Side-chain variants of a minibinder against a bacterial DUF1971 protein

The binder covers a surface of a bacterial DUF1971 domain-containing protein made mostly of loops, with a short helical stretch and some strand residues. Prolines, alanines and phenylalanines lie there among polar and charged groups.

Target sequence: MTAPLPYRSTPVFDEETLPAALRASHSTKAGTWGLIRVIEGELKLTFPETGRTLLLAPGSPGQVNPGEIHFVTPLGPMRMQVDFHSLPPLPA

Starting binder, 65 residues: MSKSDRYWARFNYLLAAARILLRIKRRLRAAGESGRNRRKIKIISFILSQIFKEMSELQKKILEE

Backbone model:
Amino acid sequence: MTAPLPYRSTPVFDEETLPAALRASHSTKAGTWGLIRVIEGELKLTFPETGRTLLLAPGSPGQVNPGEIHFVTPLGPMRMQVDFHSLPPLPA
Amino acid sequence: MSKSDRYWARFNYLLAAARILLRIKRRLRAAGESGRNRRKIKIISFILSQIFKEMSELQKKILEE
Repeated sequence: MTAPLPYRSTPVFDEETLPAALRASHSTKAGTWGLIRVIEGELKLTFPETGRTLLLAPGSPGQVNPGEIHFVTPLGPMRMQVDFHSLPPLPA
Repeated sequence: MSKSDRYWARFNYLLAAARILLRIKRRLRAAGESGRNRRKIKIISFILSQIFKEMSELQKKILEE
């Protein structure tokens, strides 16, 4: 089984170019999943509604469901990209 | 052309500009700490702060659309 294709992806961001809006609580629009991929370094993904945190690294992406409030925090130098999907990108 | 496509186009333009300015800033820092270089770095840093502010506002609009 191949992974689903995103309908859009952000540019690659690093710790200097990551927009402030992504470092503060936000969500995707209705019907949109986010897949947060780390290319280099480490990134913390936080879900304030539950207090859950995930450490993201190369090969360990994070999924955000539609409407899920979240934000990301670089844990040092890093490169990352977000893929936007109309269907869940990761197996259930 | 949708609103989202227009926001992404502006966002990507600003990001490209920011990358150029960050590269110049790094070169100025590597060249040494003259008063002239410090003034250039200060001006570039102000411009970058305005670019990042607009990028953040565009990202909010993209997420709402």

The binder's first helix runs along the target from R8 to P19, while its second helix meets target A21, L22 and H26. All structures and outcomes here are computed predictions, and real binding may differ. Each variant is made from the running best and compared with it, beginning with the starting binder.

What does L63->Q do near the end of the binder's second helix?

Prediction: The variant ranks far worse. Leucine rests against the ring of target H26, and with glutamine the binder has no reliable modelled placement. A polar amide is probably a poor substitute for that nonpolar contact.

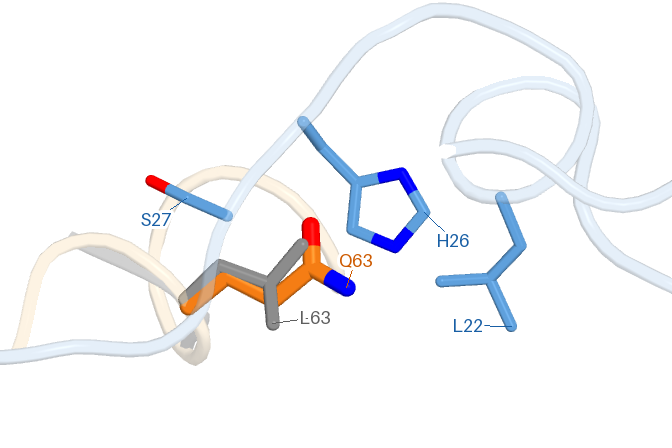
L63->Q overlaid on the earlier pose, with the old side chain gray, the new one orange, and target L22, H26 and S27 blue. Throughout, dashed lines are the polar contacts of just the one model drawn; the text follows the consensus of the predictions, so the two can differ.

How does L63->S fare at the same position?

Prediction: It is far inferior by the score. No dependable complex emerges with serine, which is polar and probably too short to cover target H26 as leucine does. The binder keeps L63.

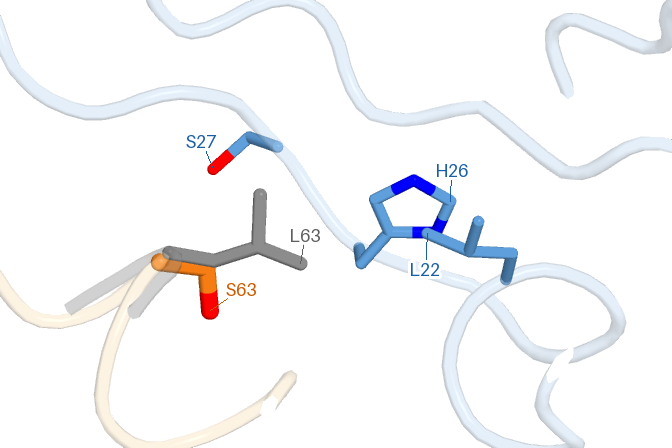
L63->S overlaid on the earlier pose, beside target L22, H26 and S27.

What follows from L15->T in the first helix?

Prediction: Predicted binding is greatly reduced. Leucine lies against target P11 and T17, whereas threonine leaves the binder's position uncertain. Threonine is shorter and branches next to the backbone, so it may both fall short of the loop and weaken the helix.

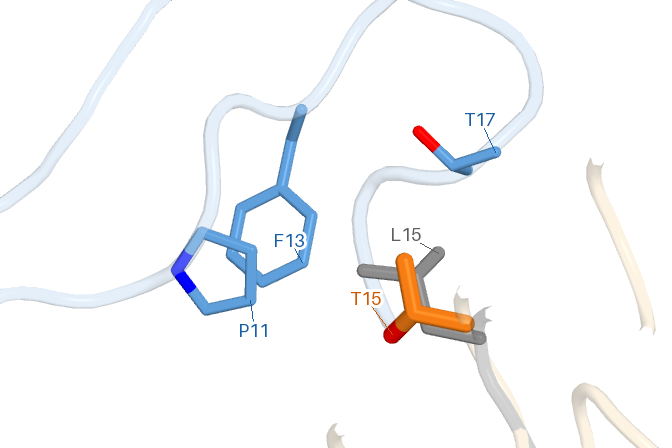
L15->T overlaid on the earlier pose, near target P11, F13 and T17.

What is the effect of E65->N at the binder's C-terminus?

Prediction: This variant ranks better and becomes the running best. Glutamate only grazes target K29, while asparagine comes with a backbone hydrogen bond to it. Although an acid might seem the natural partner for lysine, the way the tail settles may matter more here than charge.

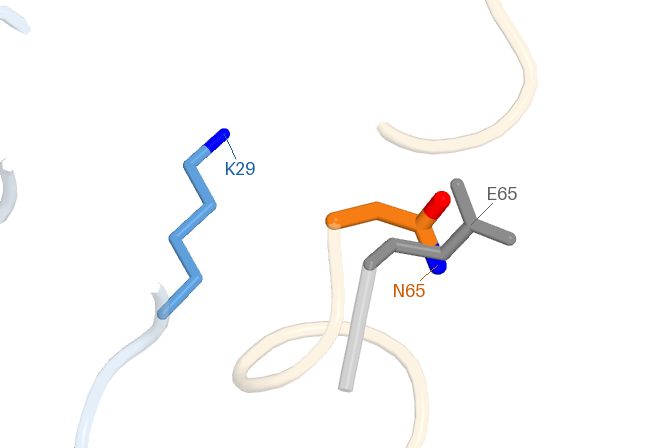
E65->N beside target K29.

How do L15->H in the first helix and E64->Q in the second fare together?

Prediction: The pair is predicted to boost binding, and both mutations join N65 in the running best. Histidine keeps leucine's contacts with target P11 and T17, reaches F13, and hydrogen bonds to the backbone of V12. Binder E64 brushes target K29, whereas Q64 has no lasting contact. Elsewhere, binder W8 gains packing against target S9 and binder F52 against target T17, while binder R19 loses its hydrogen bond to the V12 backbone.

A ring that can both pack and hydrogen bond plausibly suits this loop, but neither mutation is tested alone, so the gain belongs to the pair.

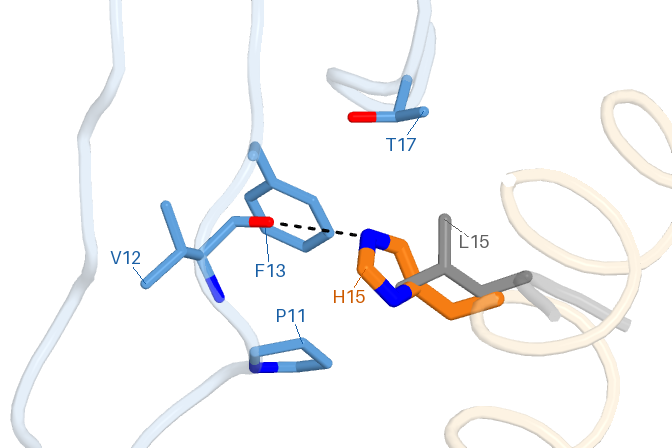
L15->H among target P11, V12, F13 and T17.

What happens with S56->D in the second helix and N65->Q at the terminus?

Prediction: Predicted binding is essentially unchanged, and the running best keeps S56 and N65. Serine hydrogen bonds to the backbone of target A21; aspartate bonds to the backbone of both A20 and A21 and packs against them. Meanwhile, Q65 only skims target K29, without the hydrogen bond of N65. A gain and a loss may cancel, or both may be small.

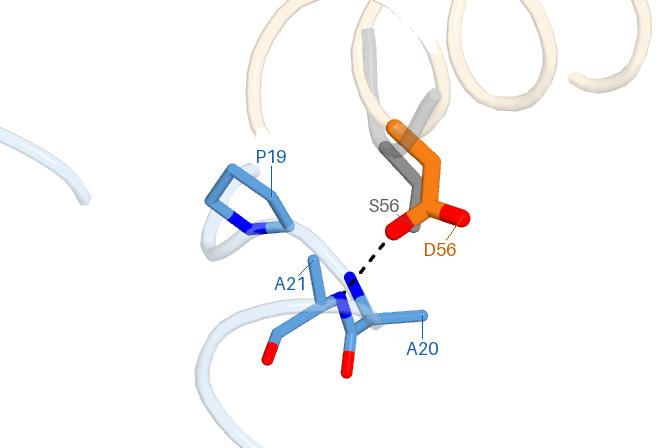
S56->D next to target P19, A20 and A21.

How does the binder respond to L22->K in its first helix?

Prediction: The mutation is predicted to be strongly deleterious. Binder L22 leans on target E16, so lysine could in principle form a salt bridge, yet no trustworthy arrangement results. Leucine may suit the site by covering the nonpolar stem of the glutamate.

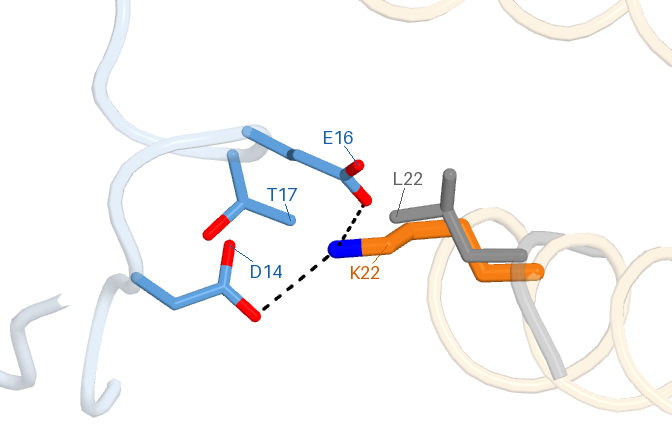
Binder L22->K near target D14, E16 and T17.

What does S56->T, which adds a methyl group, do in the second helix?

Prediction: It ranks far worse. Threonine retains a hydroxyl, but the binder is placed too uncertainly to tell whether the hydrogen bond to target A21 survives. Since aspartate is tolerated in the paired variant, branching next to the backbone is a likelier problem than size alone.

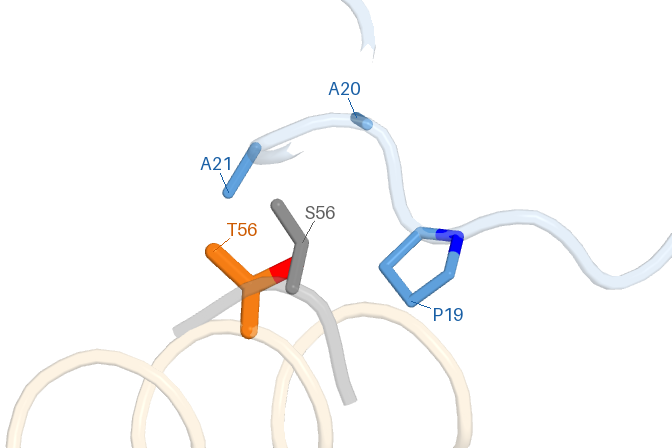
S56->T beside target P19, A20 and A21.

What comes of F52->W in the second helix?

Prediction: This is predicted to diminish binding sharply. Phenylalanine sits against target T17 in the running best, and tryptophan yields no well-defined complex. The larger double ring may not fit the space beside the loop.

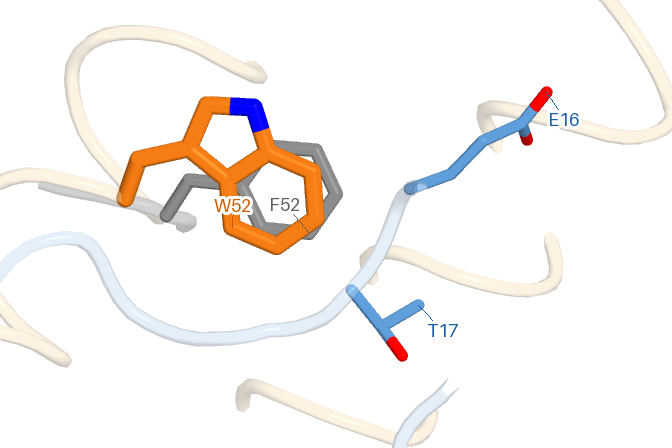
F52->W near target E16 and T17.

How does R26->F in the first helix compare with the running best?

Prediction: By the score, it is far inferior. Arginine forms a salt bridge with target E16, which phenylalanine cannot do, and the modelled docking becomes unreliable. Loss of the charge pair is the simplest explanation.

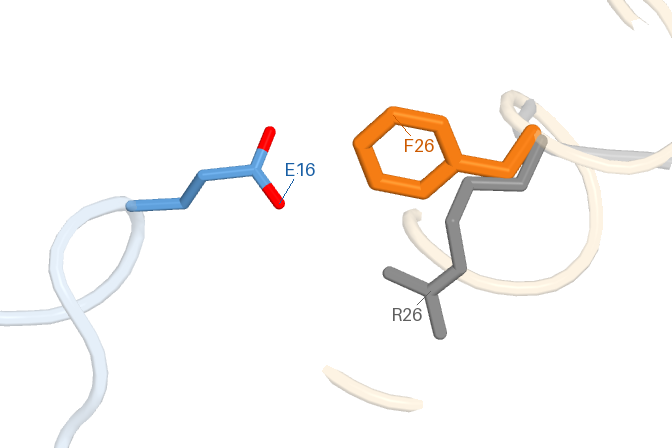
R26->F overlaid on the earlier pose, beside target E16.

What happens when the binder carries L22->Y?

Prediction: Predicted binding is much reduced. Leucine's packing against target E16 gives way to an uncertain complex. Tyrosine and lysine are both longer than leucine and end in polar groups, which suggests that this position favors a compact nonpolar side chain.

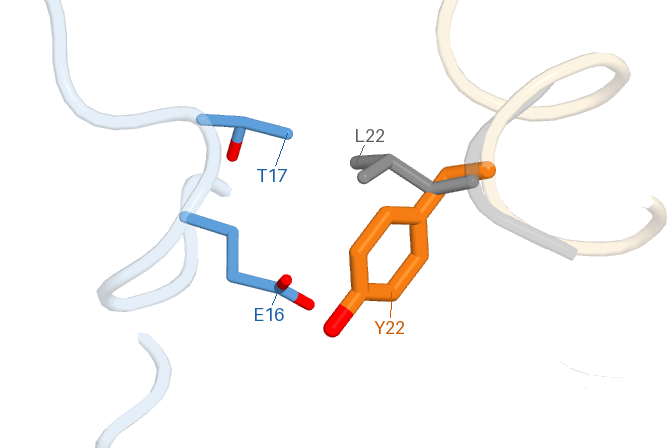
Binder L22->Y overlaid on the earlier pose, near target E16 and T17.

Where does F52->S rank?

Prediction: It ranks far worse, with no settled position on the target. Serine removes the ring that meets target T17 and probably leaves a gap. Taken with tryptophan, this points to a site that phenylalanine matches closely in size and shape.

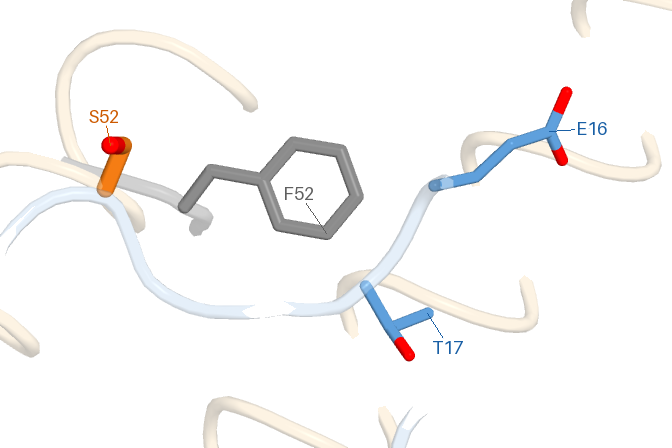
F52->S beside target E16 and T17.

What is the effect of W8->H early in the first helix?

Prediction: The mutation is predicted to be highly deleterious. Tryptophan spreads across target R8, S9, T10 and F84, a patch made mostly of strand residues. Histidine gives no credible placement, perhaps because its smaller, more polar ring cannot span that surface.

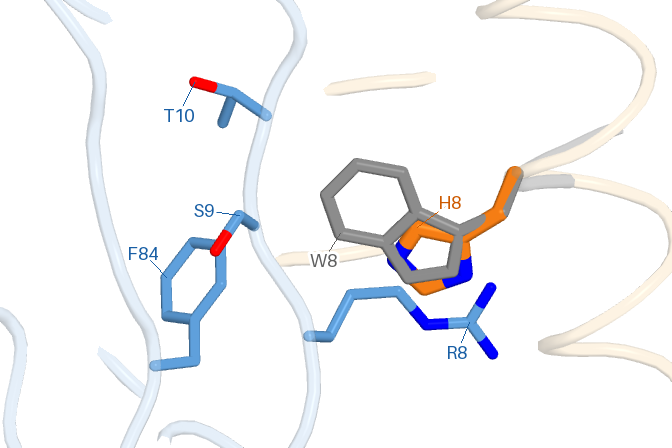
W8->H overlaid on the earlier pose, with target R8, S9, T10 and F84.

What does L63->E do in the second helix?

Prediction: The variant ranks worse. In the running best, L63 packs against target H26 and F84, and its backbone hydrogen bonds to that of target K29. Glutamate keeps the backbone bond, which needs no particular side chain, but loses the packing. As with glutamine and serine, the likely cost is the missing nonpolar surface.

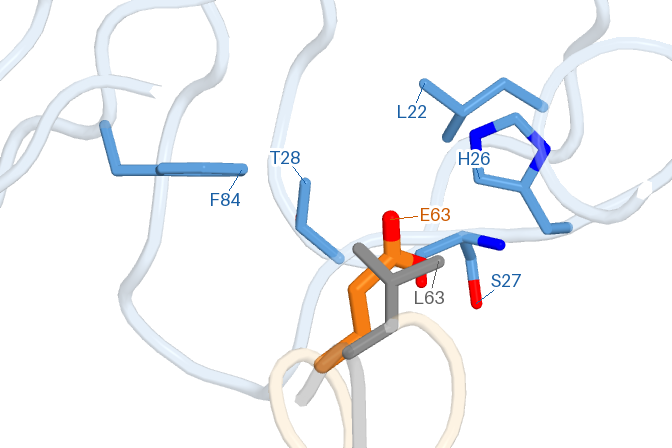
L63->E among target L22, H26, S27, T28 and F84.

How do D5->A and W8->Q act together in the first helix?

Prediction: They are predicted to diminish binding greatly, and the complex is no longer reliably modelled. Alanine removes the charge that pairs with target R8, and glutamine removes the broad ring over target R8, S9, T10 and F84. The histidine variant suggests that losing tryptophan could be enough, so the contribution of binder D5 remains unknown.

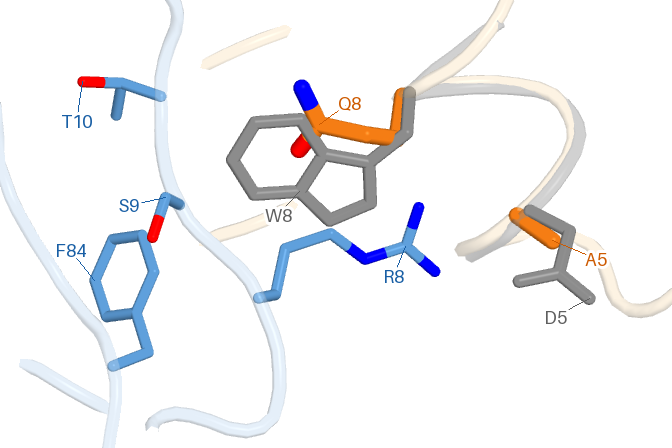
W8->Q and D5->A overlaid on the earlier pose, near target R8, S9, T10 and F84.

What follows from Q59->M in the second helix?

Prediction: Predicted binding is greatly improved, and this variant becomes the running best. Glutamine and methionine both lie against target A21 and L22, so the contacts alone do not explain the gain. Methionine has similar reach without the amide, and may be easier to bury against these nonpolar residues.

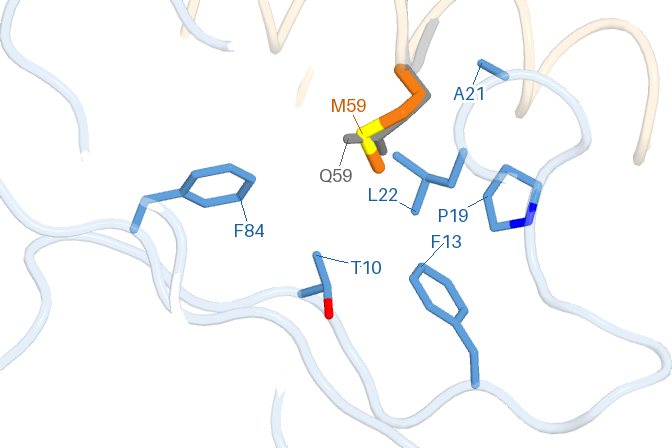
Q59->M with target T10, F13, P19, A21, L22 and F84.

The best design overall carries L15->H, Q59->M, E64->Q and E65->N. It ranks far better than the start, and its interface is predicted with confidence.

Final sequence: MSKSDRYWARFNYLHAAARILLRIKRRLRAAGESGRNRRKIKIISFILSQIFKEMSELMKKILQN

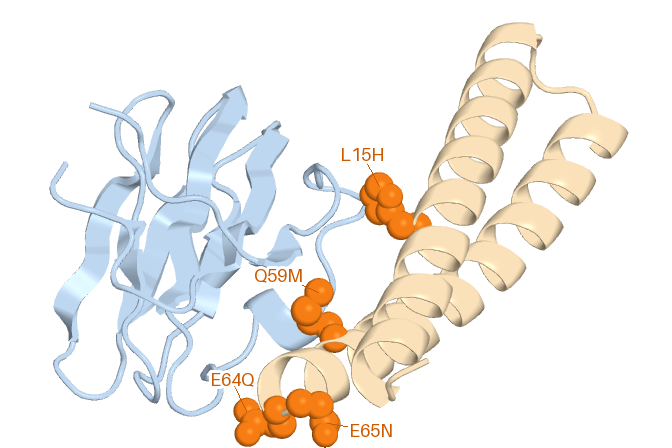
The whole final complex, with the target pale blue, the binder pale orange and the side chains that differ from the start as orange spheres.

On the binder's first helix, the predictions favor a broad tryptophan ring at position 8, over target R8, S9, T10 and F84. At position 15 they favor histidine, tested only alongside Q64, which packs into the loop and bonds to the backbone of target V12. Target E16 is best served by leucine at binder position 22 and a positively charged arginine at 26. Binder D5 pairs with target R8, and binder F11 covers target P11, F13 and P19, though neither is varied alone.

On the second helix, they favor phenylalanine at 52 against target T17 and a small hydrogen-bonding residue such as serine at 56, by the backbone of target A21. Nonpolar side chains do best further along, with methionine at 59 on target A21 and L22, and leucine at 63 on target H26 and F84. Asparagine at 65 adds a backbone hydrogen bond to target K29.

In the binder, the predictions argue against polar replacements at 22 and 63, smaller side chains at 8, threonine at 15 or 56, a much larger or smaller residue at 52, and an aromatic ring in place of the charge at 26.